# Editing a nanobody against a C_GCAxxG_C_C family redox protein

Target, a C_GCAxxG_C_C family redox protein from Bacillota, or possibly one domain of it: MDDMALEARSRAGNKFKDGLNCSESILHAFNEMMNNPLNPESLKMATGFGGGLGHAGCMCGALTGSVMILGLLKGRLDPTQSREPGYDAAHDFHDRFSNENGGTCCRVLNPHEFDSPEHLRRCLKLTGGTAKLLMEFIQEKDLVDSEFAWTV

Starting nanobody, numbered sequentially along the chain: QVQLQESGGGLVQAGGSLRLSCAASGRTSSLYAMGWFRQAPGKEREFVAAVNLIFDSTYYADSVKGRFTISRDNAKNTVFLQMNSLKPEDTAVYYCAGLSSYERLITKELYAYWGKGTQVTVSS

Computed backbone of the complex, before any changes:
Amino acid sequence: MDDMALEARSRAGNKFKDGLNCSESILHAFNEMMNNPLNPESLKMATGFGGGLGHAGCMCGALTGSVMILGLLKGRLDPTQSREPGYDAAHDFHDRFSNENGGTCCRVLNPHEFDSPEHLRRCLKLTGGTAKLLMEFIQEKDLVDSEFAWTV
Amino acid sequence: QVQLQESGGGLVQAGGSLRLSCAASGRTSSLYAMGWFRQAPGKEREFVAAVNLIFDSTYYADSVKGRFTISRDNAKNTVFLQMNSLKPEDTAVYYCAGLSSYERLITKELYAYWGKGTQVTVSS
């Protein structure tokens, strides 16, 4: 349990240090831990969420990257299926993220100039911390043992 | 805006060691990483090693892991490549490179600044 959350933090942090943005780092780290369910080209979807939508400053890419992962676990493919499981997971995680960090916008969470050393250092901590929080959330909701062959 | 100057290349016997240096000057605060690439005759320039200047993390090509060590001297804006257990296959021109955007550190096309290169020759 603790091992998976620390592994998620480590993987996401290492992706960020390798040059990925906060959203990409979360998506790539969890895709690996879920035994790569995503087509490699689908990973491109995370790029625009970095810097709060390409440096627009909101919403934090660590949060939006996390919601993309929750979409794999609780989302739907067909409008005849209920959207509530996906909405509930996203809303619950949003509130947990906001309570933990004091907000949801990059402008609030990280008031340094984009890509300055200070901004990057804080974004690394936020990214790794959010990956840990997301993994703890996934475990708390009993989502680990479902459809994916999770690795540590 | 950034100038890179390599030094330390030369001729060495297989099994020997060399230490390359790269001094950065100019607007060096704009750099997020510095790295080493090499090009053997008739081959593409390939990644060797890099250091993230924000987080101090280091990266190595599989072919040099355990033999090469990248390090830096922050006070002098200098990056070093310690090359041990050299093989004839390590023979190449070694280029220092500087990354000025926060991007993938192993991707040569993303590096904006390049030195002139220094020859390393490993004889058998």

All structures and outcomes here were predicted rather than measured, and real binding may differ.

## E103D/R104S/E109S

The predicted interface of E103D/R104S/E109S was about as good as that of the starting design, which remained the reference. All three edits lay in CDR3. Binder R104 had formed a salt bridge with target D18, whereas serine made no steady contact. Position 103 lost a marginal contact with target D18 and G19, and position 109 had no stable partner before or after.

Elsewhere, binder S57 gained a hydrogen bond to the target K17 backbone as binder Y59 lost one. Binder Y102 gave up its bond to the target F16 backbone but began packing on target D115. The salt bridge seemed dispensable, perhaps because other contacts adjusted.

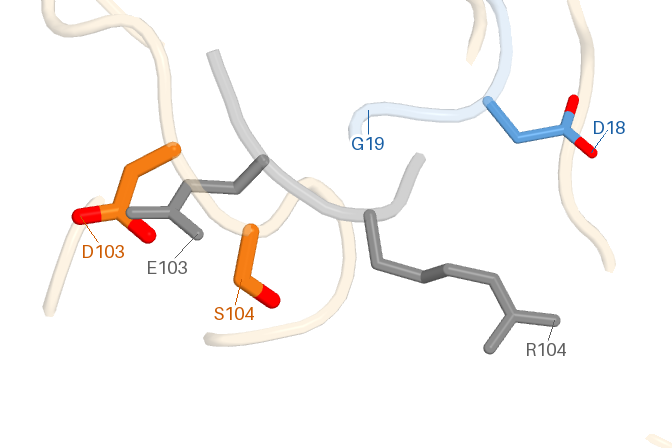
R104S and E103D near target D18 and G19, with old side chains in gray, new ones in orange and target residues in blue. Here and below, any dashes link polar atoms that lie close in one sampled model; the discussion ignores those that don't recur across predictions.

## S57Y/Y102R

Carrying S57Y/Y102R, the modelled complex appeared less stable than the reference, and the mutant could not be placed reliably on the target. Binder S57, in CDR2, had only brushed target K17. Binder Y102, in CDR3, had hydrogen-bonded to the backbone of target F16 and K17 and packed on target G19 and L120. Arginine there would have replaced a flat ring with a flexible, charged chain, while tyrosine added bulk at 57. Either edit could have been responsible.

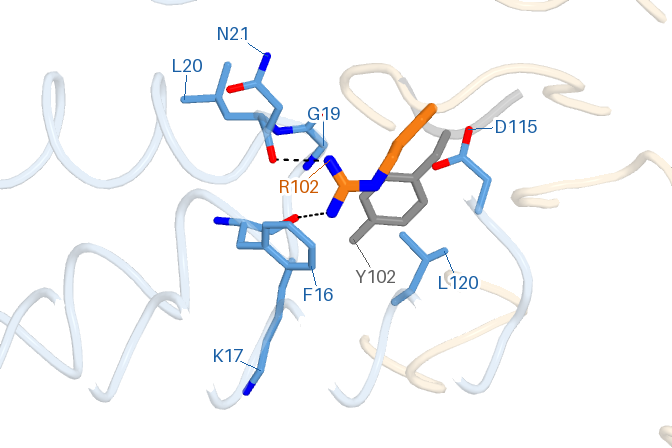
Y102R with target F16, K17, G19, L20, N21, D115 and L120.

## S57P

Swapped into the reference, S57P impaired predicted binding. No dependable pose emerged, and the loss of serine's faint contact with target K17 hardly explained that. Proline restricts the backbone and lacks an amide hydrogen, so it may have distorted CDR2, the loop that also presented binder N52, I54 and F55 to the target.

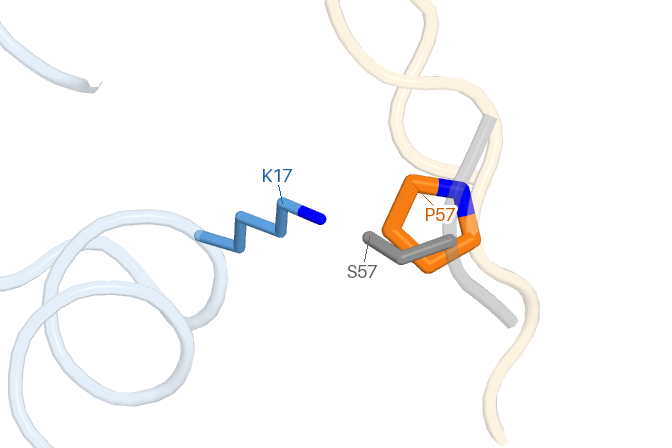
S57P beside target K17.

## S57Y/L105Y

The predicted interface of S57Y/L105Y was likely worse than that of the reference, and its binding geometry was uncertain. Both original residues had been peripheral: binder S57 grazed target K17, and binder L105, in CDR3, grazed target K17 and D18. Two rigid rings may have been hard to fit around this charged pair. Both mutants containing S57Y had now fared worse, but neither isolated it.

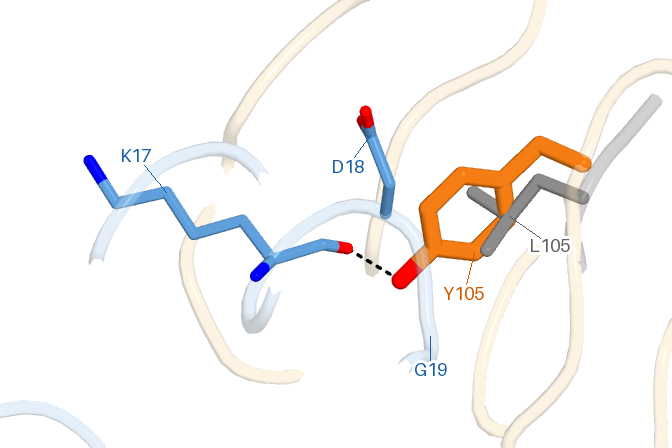
L105Y with target K17, D18 and G19.

## F55E

With F55E, the computed complex appeared far less stable than the reference and had no trustworthy pose. Binder F55, in CDR2, had packed against target F16, K17, L120, R121 and L124, all in helices. Lysine and arginine might suggest a welcome for an acid, but their long carbon chains also offer nonpolar surface. Together with the phenylalanine and leucines, they probably formed a hydrophobic patch that suited a ring and made burying a carboxylate costly.

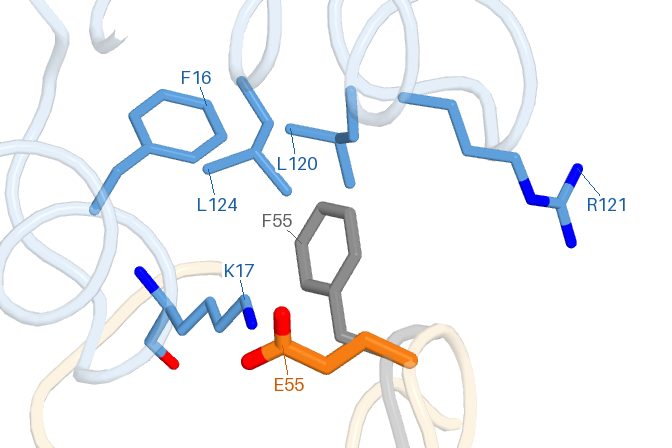
F55E laid onto the reference pose, with target F16, K17, L120, R121 and L124.

## I54E/F55Y/L105R

Introducing I54E/F55Y/L105R severely impaired predicted binding, and the mutant's position on the target was unresolved. Binder I54, in CDR2, had rested on target P117 and L120, a nonpolar surface with little to offer glutamate. F55Y kept the neighbouring ring but added a hydroxyl, and L105R brought a positive charge to a site near target K17 and D18. The combined result could not show whether tyrosine alone was tolerable at 55.

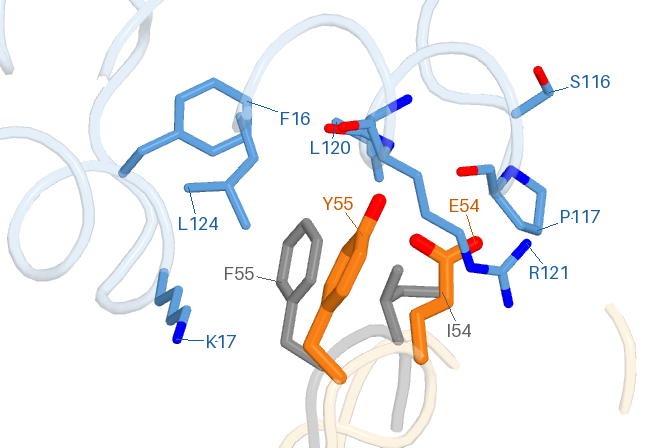
F55Y and I54E laid onto the reference pose, with target F16, K17, S116, P117, L120, R121 and L124.

## Y102Q

The predicted interface of Y102Q was roughly equal to that of the reference, so tyrosine was kept. Glutamine gave up tyrosine's hydrogen bonds to the target F16 and K17 backbone and its packing on target L120. It instead packed on target F16 and G19 and bonded to the backbone of target L20, in a loop. Binder Y59 gained a hydrogen bond to target D18, while binder Y32, in CDR1, lost its bond and packing with target D115.

These gains and losses apparently balanced. A ring was evidently not essential at 102 when another polar side chain could reach the target backbone.

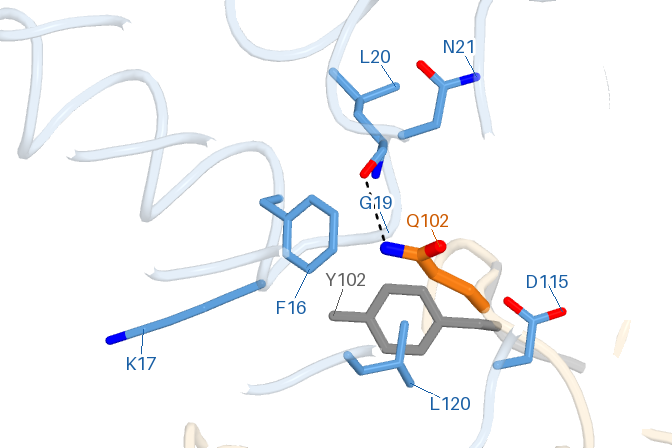
Y102Q with target F16, K17, G19, L20, N21, D115 and L120.

## S57H

Carrying S57H, the modelled complex appeared less stable than the reference, with no convincing pose. Serine had contributed little beyond a light touch on target K17, so the trouble more likely came from what histidine added. A rigid ring close to the backbone may have fitted poorly here, which would also be consistent with the S57Y mutants.

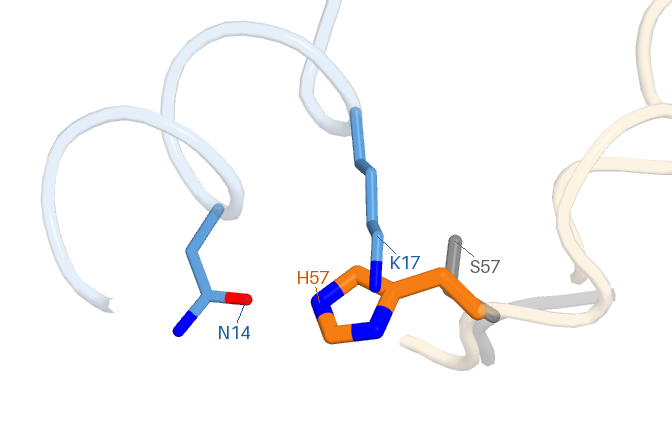
S57H near target N14 and K17.

## Y59H

Placed in the reference, Y59H boosted predicted binding, and this mutant became the new reference. Binder Y59, in CDR2, had packed on target D18 and hydrogen-bonded to the target K17 backbone. Histidine kept the packing and lost the bond, while binder L105 gained a backbone-to-backbone hydrogen bond with target D18. The smaller ring may have allowed CDR3 to settle closer, which would place the benefit away from the edited residue.

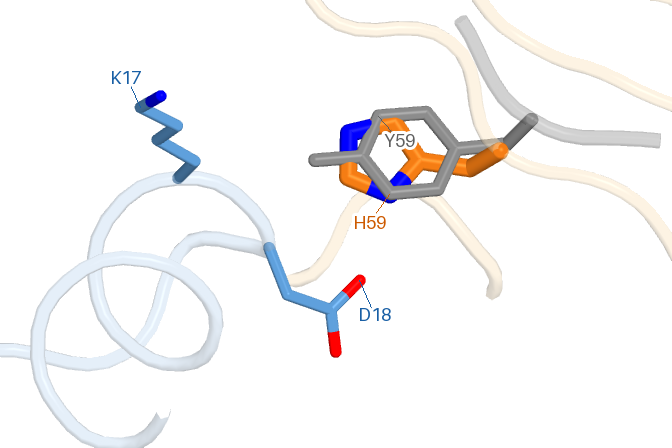
Y59H with target K17 and D18.

## E103N/L105Q

The predicted interface of E103N/L105Q was likely better than that of the reference, and both edits were carried forward. Binder L105 had bonded to target D18 through its main chain alone. Glutamine, which has an amide on a flexible side chain, formed hydrogen bonds to the backbone of both target K17 and D18. Binder Y102 also recovered a bond to the target K17 backbone.

Position 103 stayed at the fringe of target D18 and G19, though asparagine removed a negative charge near that aspartate. Added hydrogen bonding and reduced repulsion were both plausible, and their shares could not be separated.

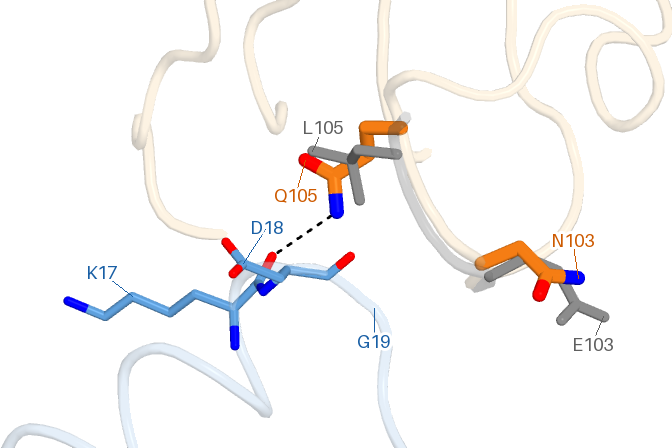
L105Q and E103N with target K17, D18 and G19.

## Q105W

With Q105W, the computed complex appeared less stable than the reference, so glutamine stayed. Tryptophan retained a hydrogen bond to the target K17 backbone but exchanged the bond to target D18 for packing against it. A large ring laid against an aspartate was probably poor compensation for a polar contact.

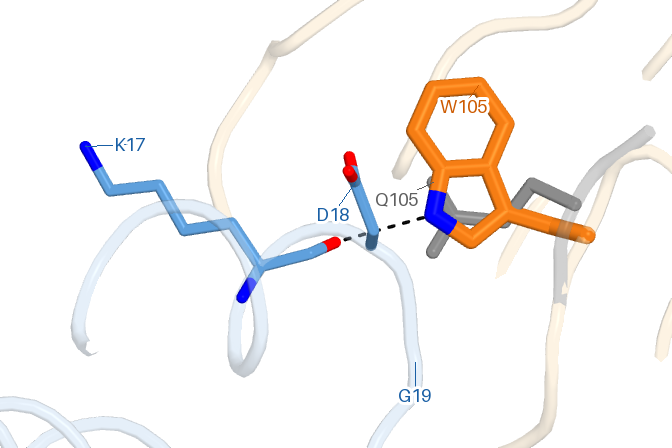
Q105W with target K17, D18 and G19.

## S57K

Added to the reference, S57K strengthened predicted binding and was retained. Where serine had scarcely reached target K17, lysine packed along that residue and formed a salt bridge with target D18. Length alone was evidently no obstacle at 57. Unlike the rings tried earlier, a slender, flexible chain could presumably follow the target surface and deliver its charge to the aspartate, although those rings had been tested before the edits at 59, 103 and 105.

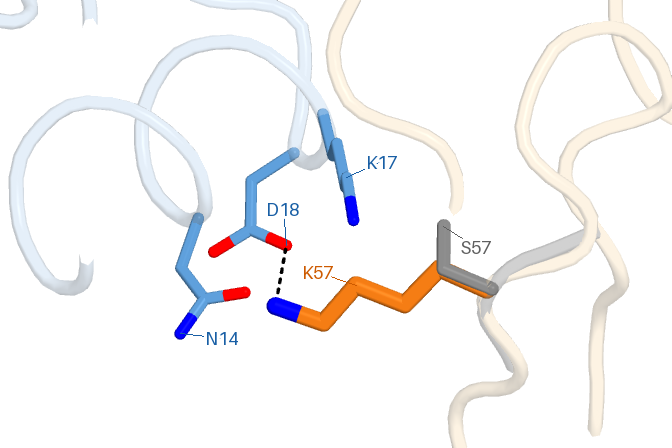
S57K with target N14, K17 and D18.

## N52Q/Y102W/N103L

The predicted interface of N52Q/Y102W/N103L was far worse than that of the reference. Binder N52, in CDR2, had hydrogen-bonded to the target K17 backbone, but glutamine, one carbon longer, made only glancing contact. Tryptophan at 102 packed on target F16, K17, G19 and L120 without tyrosine's backbone bonds. Leucine at 103 remained marginal to target D18 and G19.

No single edit could be blamed, but the pattern suggested that extra packing did not replace hydrogen bonds to this stretch of backbone. The tolerated Y102Q, by contrast, had made a substitute bond.

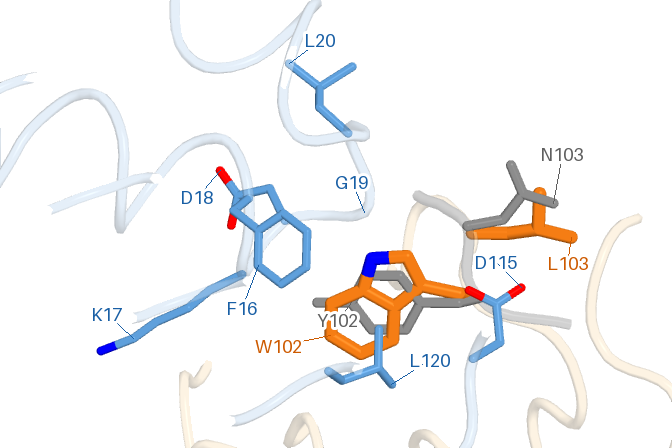
Y102W and N103L with target F16, K17, D18, G19, L20, D115 and L120.

## I54E

Carrying I54E, the modelled complex appeared far less stable than the reference and could not be posed with confidence. Isoleucine had covered target P117 and L120, and glutamate would have put a charge on that nonpolar helical surface. Tested alone, the edit was damaging enough that it could have accounted for the I54E/F55Y/L105R result, although that did not clear the other two edits.

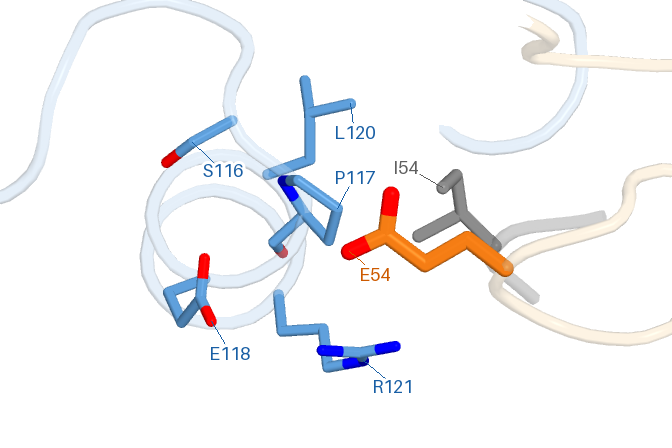
I54E laid onto the reference pose, with target S116, P117, E118, L120 and R121.

## R104S/I106R/K108E

Swapped into the reference, R104S/I106R/K108E improved predicted binding, and all three CDR3 edits were kept. By this stage binder R104 no longer formed its salt bridge and only skimmed target D18 and G19, as did the serine replacing it. Binder positions 106 and 108 had no steady target contact before or after. The contacts did not explain the gain.

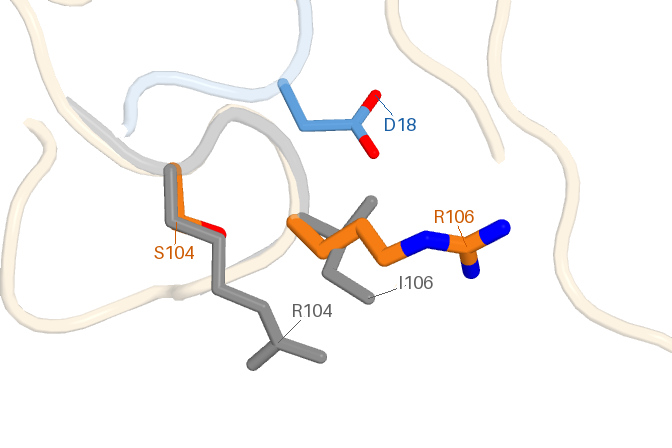
R104S and I106R near target D18.

## The final design and what the target favored

The best design carried S57K/Y59H/E103N/R104S/L105Q/I106R/K108E. Its modelled interface was confident, and its predicted binding was far better than that of the starting nanobody.

Final sequence: QVQLQESGGGLVQAGGSLRLSCAASGRTSSLYAMGWFRQAPGKEREFVAAVNLIFDKTHYADSVKGRFTISRDNAKNTVFLQMNSLKPEDTAVYYCAGLSSYNSQRTEELYAYWGKGTQVTVSS

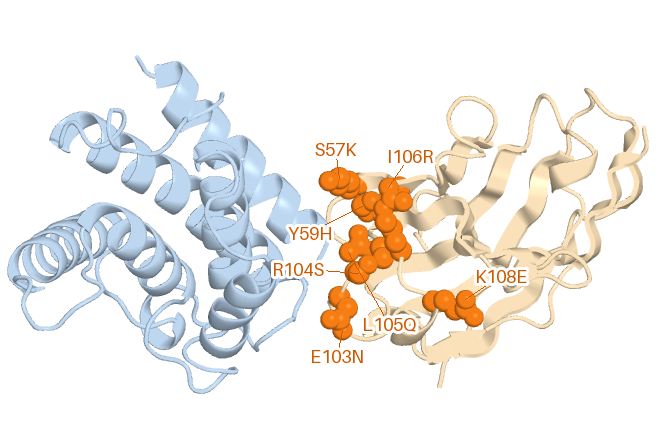
The whole final complex, with the target in pale blue, the binder in pale orange and side chains that differ from the start as orange spheres.

The predictions favored nonpolar side chains at binder 54 and 55, with isoleucine on target P117 and L120 and phenylalanine across target F16, K17, L120, R121 and L124. Glutamate at either position was heavily penalized. Binder Y32, never edited, supported this region by packing on target D115 and L120 and bonding to the D115 backbone.

Around target F16 to L20, the predictions favored polar groups able to reach the backbone: asparagine at binder 52, tyrosine or glutamine at 102, and glutamine at 105. They also preferred lysine at 57, paired with target D18, and histidine over tyrosine at 59. The changes to avoid, on these predictions, were acids on the hydrophobic patch, proline or histidine at 57 (and possibly tyrosine), and bulky replacements that traded hydrogen bonds to the target backbone for packing.